User: The target is small, acid-soluble spore protein N.

Target sequence: MPYHKNQQQAFQAAQQGTEQAKDVYTNIVSNDPDYGTHLKRLKNEVNEAYQQIENALEVASEHQKSQLQQFQQDLQSIMNEVNE

Starting nanobody, numbered sequentially along the chain: QVQLVESGGGLVQAGGSLRLSCAASGFTSSIRKMAWFRRAPGKEREFVAAIFWSADALFYTDSVKGRFTISRDHAKNTVSLQMNSLRPEDTAVYYCAARGPGGRRRAIGGLDYWGQGTRVTVSA

Predicted starting complex, target first:
Amino acid sequence: MPYHKNQQQAFQAAQQGTEQAKDVYTNIVSNDPDYGTHLKRLKNEVNEAYQQIENALEVASEHQKSQLQQFQQDLQSIMNEVNE
Amino acid sequence: QVQLVESGGGLVQAGGSLRLSCAASGFTSSIRKMAWFRRAPGKEREFVAAIFWSADALFYTDSVKGRFTISRDHAKNTVSLQMNSLRPEDTAVYYCAARGPGGRRRAIGGLDYWGQGTRVTVSA
Repeated sequence: MPYHKNQQQAFQAAQQGTEQAKDVYTNIVSNDPDYGTHLKRLKNEVNEAYQQIENALEVASEHQKSQLQQFQQDLQSIMNEVNE
Repeated sequence: QVQLVESGGGLVQAGGSLRLSCAASGFTSSIRKMAWFRRAPGKEREFVAAIFWSADALFYTDSVKGRFTISRDHAKNTVSLQMNSLRPEDTAVYYCAARGPGGRRRAIGGLDYWGQGTRVTVSA
């Protein structure tokens, strides 16, 4: 049954997407004249990660659901700061 | 006003460990996140790690991933940085910092309050 393979691939995609968004956040240069461009990229990476998390939640085990919820909280923390 | 006091620095051999602590006092209910930065002699301050206060979301610079762990103690209003597998290039003054609520436009990732720093020296 392919569910285990699809489940692992979906989880790994969500994990990688979340880490990419977090990396963009940690590398943003404050007060850069290109601040709007960096902000747009950050929002795009966060939105992509949310989609990957939603996809993974459709097939996640109970253990994976807990981890995916933490990824959502990480991304929400970024977006709360950005929208302040 | 939020006040931050770091402790736990010292001299350690490469490969060793240290645990830094940062105690927050004053209007601590206003804190949104806390972070550690470091400054090596003659260099600019660089980001090390951060933790968001309500969500425990954790962020690390690449050079410390897997070696450093940021954590907090909600009861004591403290944040800690457990530093393992220390290297000479980790030698720096380590600063605790905190971000309050939003307001006027601020840089993403910016910090409002800073401690005085605690010195870490890692000898070869």

All structures here, and all verdicts on binding, are computed rather than measured.

Does A107D weaken or strengthen the binder's grip on the target?

Expert: It strengthens the predicted grip. In CDR3, A107 rests against target S30, whereas the aspartate only grazes target Y35. That lighter contact does not explain the gain, but the variant becomes the current lead.

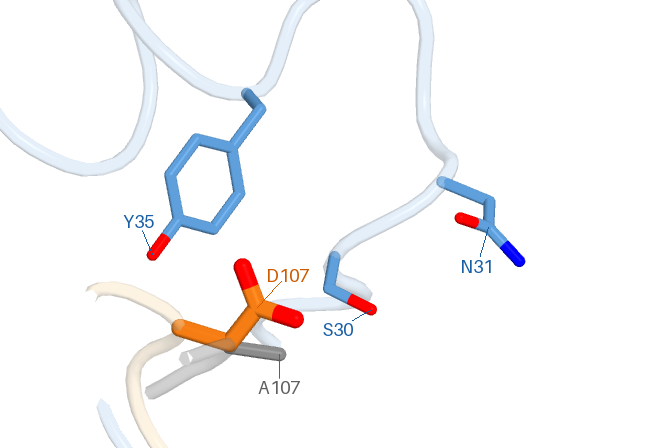
A107D with target S30, N31 and Y35, showing the old side chain in gray, the new one in orange and target residues in blue. Throughout, dashed lines are the polar contacts of just the one model drawn; the text follows the consensus of the predictions, so the two can differ.

User: Up, down, or flat: binding after adding D56G?

Expert: Far down, by prediction. D56 in CDR2 only brushes target Q70, yet with glycine no reliable binding arrangement emerges. Added flexibility may unsettle the loop, and D56 stays.

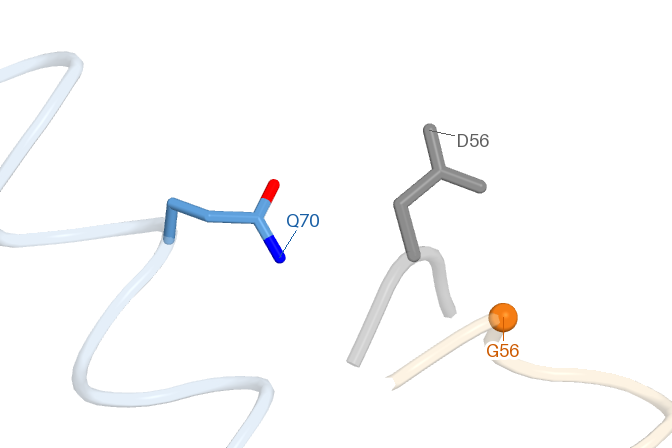
D56G with target Q70.

User: Can you tell me whether R99K improves or worsens binding?

Expert: It is predicted to worsen it. R99 in CDR3 lies against target E81 and forms salt bridges with target E81 and E84, while lysine scarcely reaches E81. The charge is preserved, so arginine's length and broad charged tip probably matter.

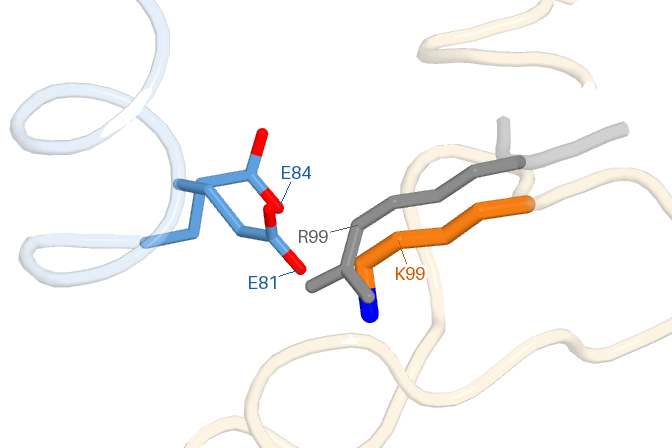
R99K with target E81 and E84.

User: Should I expect L58T to boost binding?

Expert: No, expect a decline. Either residue at this CDR2 position makes a backbone hydrogen bond to target K22, but elsewhere binder R99 loses its salt bridge to target E81. The cost may therefore be indirect, and the current lead keeps its leucine.

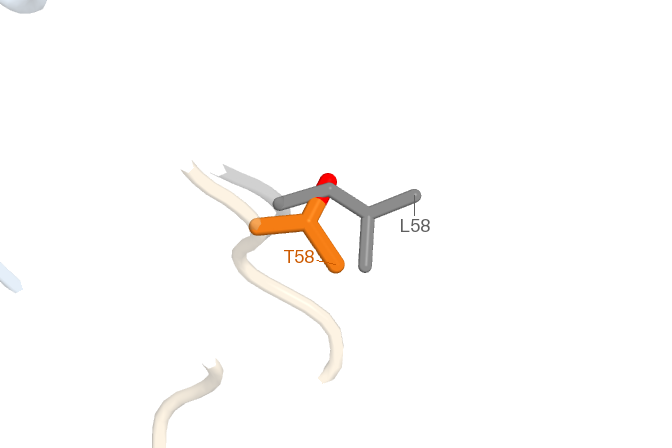
L58T, with no target residue close enough to draw.

User: Does D56Q weaken or strengthen the grip?

Expert: It weakens the modelled grip. The faint contact with target Q70 goes, and glutamine finds no lasting partner. Since glycine also does poorly, aspartate may help shape CDR2.

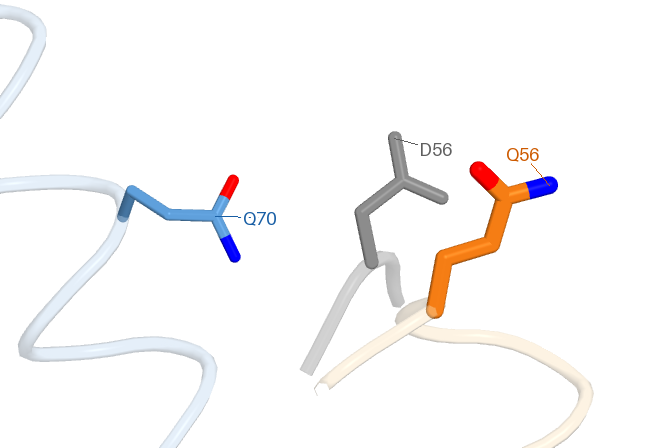
D56Q with target Q70.

User: Is binding up, down, or flat after A55S/L58T/R105L?

Expert: Up, in the prediction. In CDR2, A55 only skims target Q73 and S77, whereas serine's hydroxyl allows a hydrogen bond to S77. Binder T58 keeps the backbone bond to target K22. In CDR3, R105L trades a glancing contact with target E84 for one with S30, and binder I108 stops packing against target I28, Y35 and V82.

The new hydrogen bond may help, but no single swap can take the credit, and L58T alone was unfavorable. All three join A107D in the current lead.

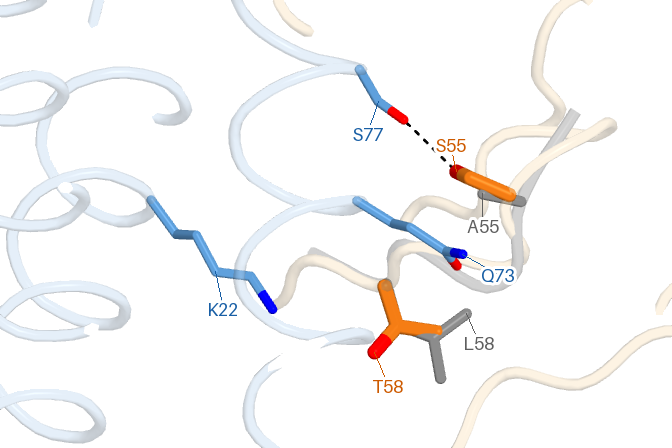
A55S/L58T with target K22, Q73 and S77.

User: Does K33A improve or worsen binding?

Expert: It worsens predicted binding sharply. K33 in CDR1 hydrogen-bonds to target Y25 and lies against target E81, forming a salt bridge. Alanine has neither the reach nor the charge for this, and the variant has no dependable fit on the target.

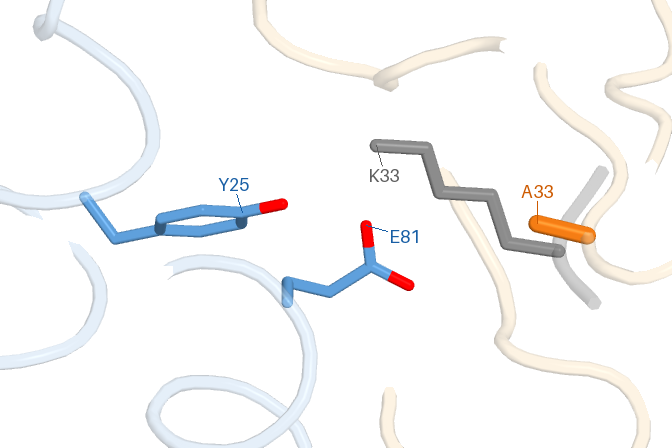
K33A with target Y25 and E81.

User: Is F52I likely to boost binding?

Expert: No, a decline is expected. F52 in CDR2 sits against target Y25, S77 and E81. Isoleucine keeps the latter contacts but loses Y25, suggesting that the flat aromatic ring covers this patch better. Binder L105 gains packing against target S30, apparently too little to compensate.

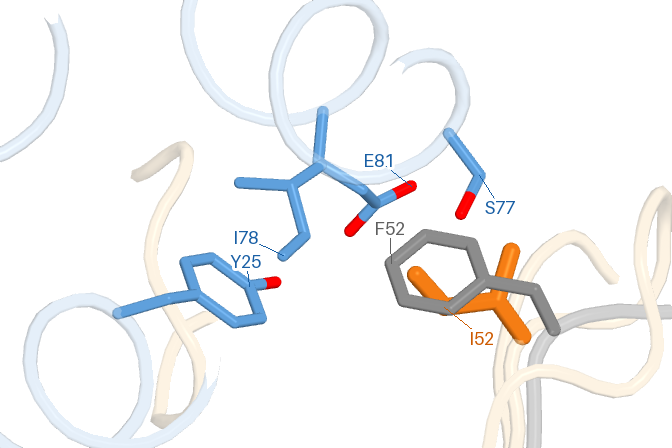
F52I with target Y25, S77, I78 and E81.

User: Would R104G weaken or strengthen the hold on the target?

Expert: It greatly weakens the predicted hold. Neither residue at this CDR3 position keeps steady contact with the target, so the contacts offer no explanation. Glycine might loosen the loop.

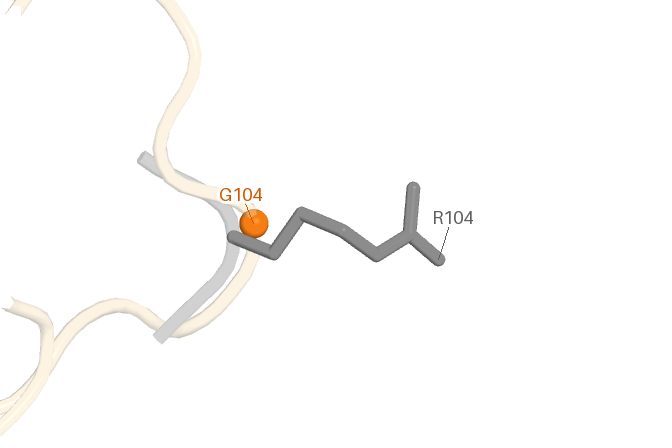
R104G, with no target residue near enough to show.

User: Up, down, or flat: binding after K33R?

Expert: Essentially flat, as computed. Arginine preserves the hydrogen bond to target Y25 and the salt bridge to target E81, while its packing moves from E81 to target V29. Binder F47 also settles against target S30. Either long, positive side chain seems to serve, and the current lead keeps K33.

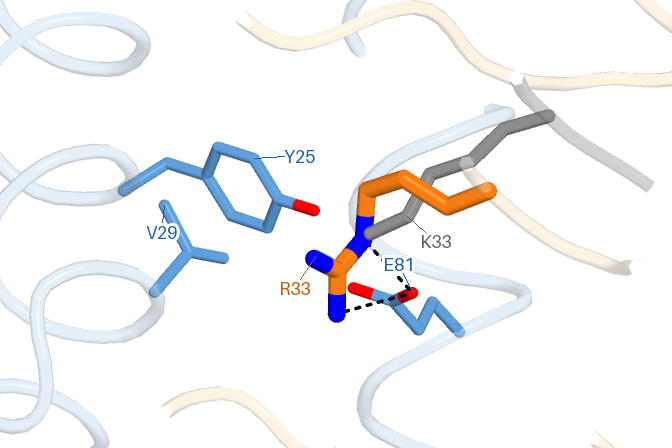
K33R with target Y25, V29 and E81.

User: Can you tell me whether S55G improves or worsens binding?

Expert: It worsens modelled binding. Removing the hydroxyl removes the hydrogen bond to target S77, and binder K33 loses its bond to target Y25. Glycine's backbone bonds to target Q70, and binder R106 to the backbone of target E84, but these apparently fall short. This supports a useful role for serine, which stays.

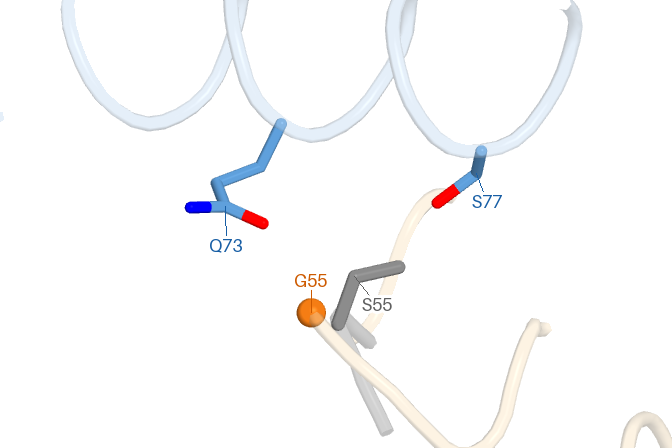
S55G with target Q73 and S77.

User: Should I expect a boost from F52H/F59Q/R99Y?

Expert: No, expect a steep decline. In the current lead, F52 covers target Y25, S77 and E81, its CDR2 companion F59 covers target K22, Y25, T26 and I78, and R99 pairs with target E81. Making both phenylalanine sites more polar while removing that positive charge leaves no trustworthy complex. The blame cannot be divided among the swaps.

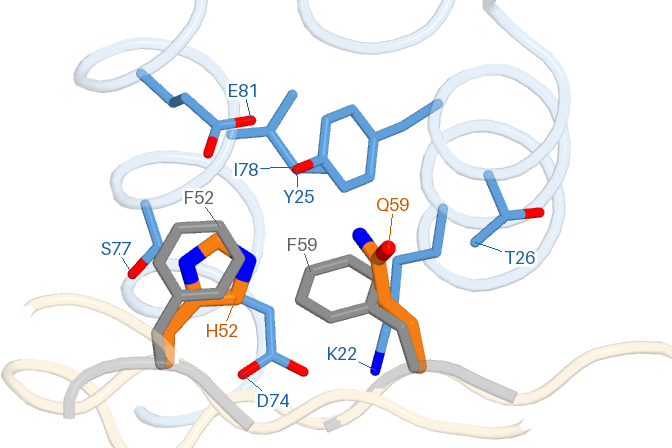
F52H/F59Q, with the variant laid onto the earlier design's pose, beside target K22, Y25, T26, D74, S77, I78 and E81.

User: Does F59N alone weaken or strengthen the grip?

Expert: It weakens the predicted grip severely. Phenylalanine spans the target's helical residues K22, Y25, T26 and I78, and with asparagine the binder cannot be placed with confidence. A small polar amide is probably a poor substitute for that broad nonpolar surface.

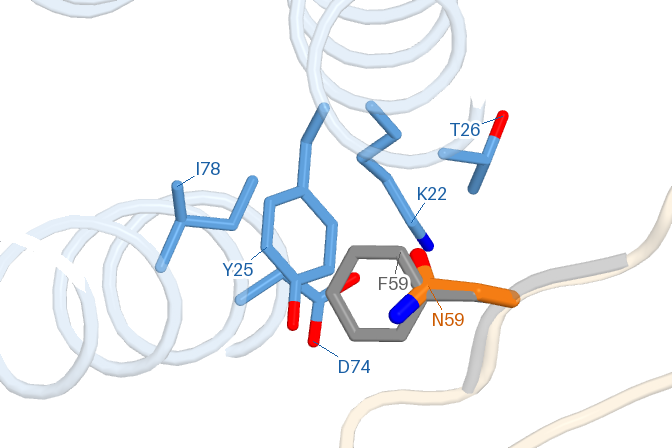
F59N laid onto the earlier design's pose, with target K22, Y25, T26, D74 and I78.

User: Does binding go up, down, or stay flat with A57T?

Expert: Far up, by prediction. A57 in CDR2 already rests against target D74, and threonine keeps that packing while adding a hydrogen bond, as suits a hydroxyl beside a carboxylate. The binder also shifts, bringing its framework F37 and F47 against target V29 and its F52 against target I78. Both the bond and the new seating may contribute. A57T joins the current lead.

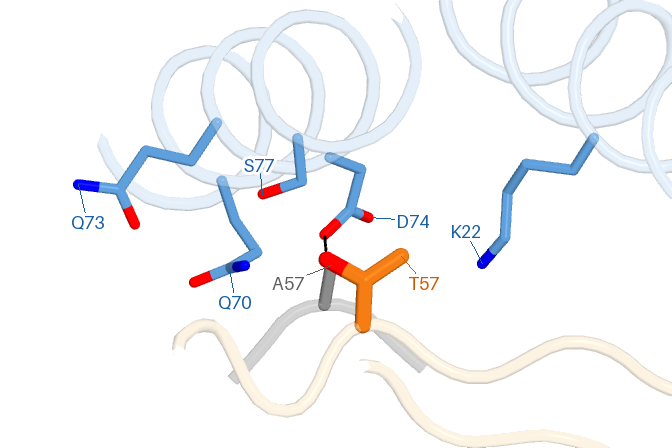
A57T with target K22, Q70, Q73, D74 and S77.

User: Does F52L/F59E/I108M improve or worsen binding?

Expert: It is predicted to worsen it greatly. Beforehand, binder F52 meets target Y25, S77, I78 and E81, binder F59 meets target K22, Y25 and I78, and I108 in CDR3 just grazes target I28 and V29. Afterward, no convincing complex forms. Losing both rings and placing a charge on a largely nonpolar patch are plausible causes, though the swaps are not separated.

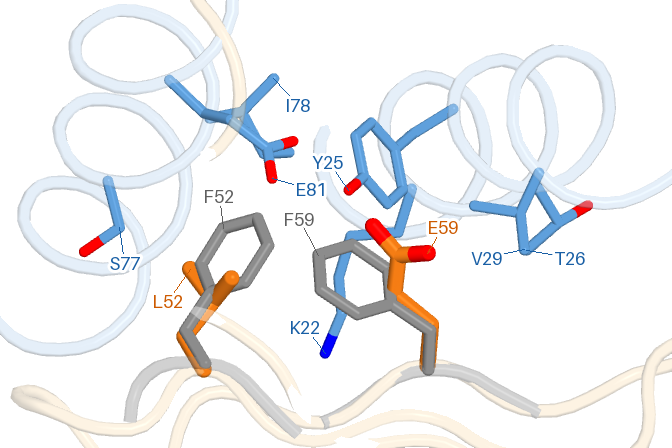
F52L/F59E, with the variant laid onto the earlier design's pose, beside target K22, Y25, T26, V29, S77, I78 and E81.

User: Should I expect F52W to boost binding?

Expert: No, expect a large drop. Phenylalanine fits against target Y25, S77, I78 and E81, while tryptophan leaves the binder without a reliable placement. Being aromatic is apparently not enough, and the larger ring system may crowd the site.

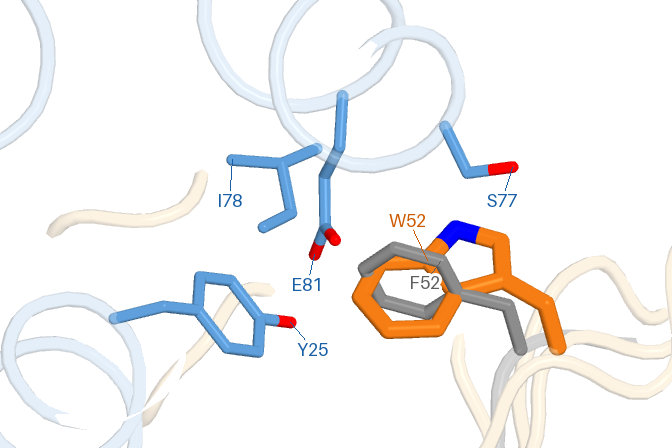
F52W with target Y25, S77, I78 and E81.

User: Does L111I weaken or strengthen the grip?

Expert: It weakens the computed grip substantially. L111 in CDR3 lightly touches target V29, whereas isoleucine makes no steady contact and the binder shifts. Binder K33 loses its bond to target Y25 and its packing against E81, and binder F37 leaves target V29. New contacts, from binder R106 to target E84 and binder D107 to target I28, do not make up for this. Branching closer to the backbone may reshape the loop.

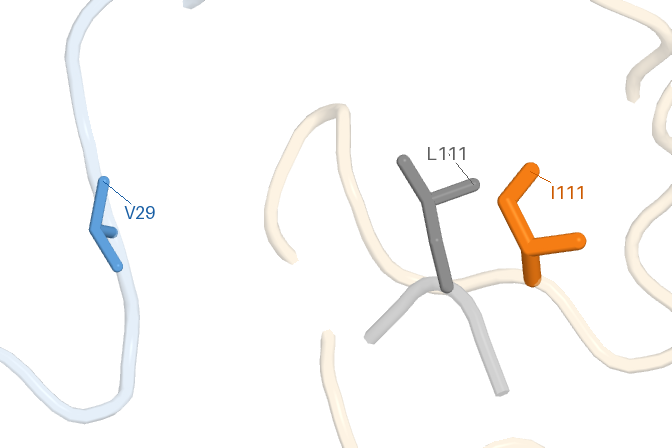
L111I with target V29.

User: Which design comes out best, and what does this target want from a binder?

Expert: The best carries A55S/A57T/L58T/R105L/A107D. It is predicted to bind far better than the start, with a confidently modelled interface.

Final sequence: QVQLVESGGGLVQAGGSLRLSCAASGFTSSIRKMAWFRRAPGKEREFVAAIFWSSDTTFYTDSVKGRFTISRDHAKNTVSLQMNSLRPEDTAVYYCAARGPGGRLRDIGGLDYWGQGTRVTVSA

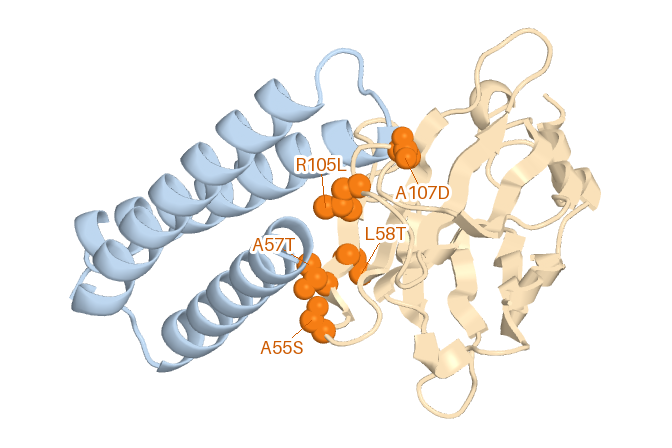
The whole final complex, with the target in pale blue, the binder in pale orange and side chains that differ from the start as orange spheres.

The predictions favor phenylalanine at binder positions 52 and 59, covering the helical surface around target Y25 and I78. Nearby, they favor small hydroxyl side chains, with binder S55 bonding to target S77 and binder T57 to target D74. Target E81 calls for positive partners: lysine or arginine at binder position 33, which also bonds to target Y25, and arginine at 99, which also reaches target E84.

Other contacts complete the final model, though their individual value is untested. Binder F37 and F47 meet target V29, binder L105 lies against target Y35, E81 and V82, and binder K65 pairs with target D23.

The predictions argue against shrinking or enlarging binder F52, making F59 polar, stripping the charge from K33 or shortening R99. They also favor keeping binder D56, R104 and L111, where swaps are costly despite little or no direct contact with the target.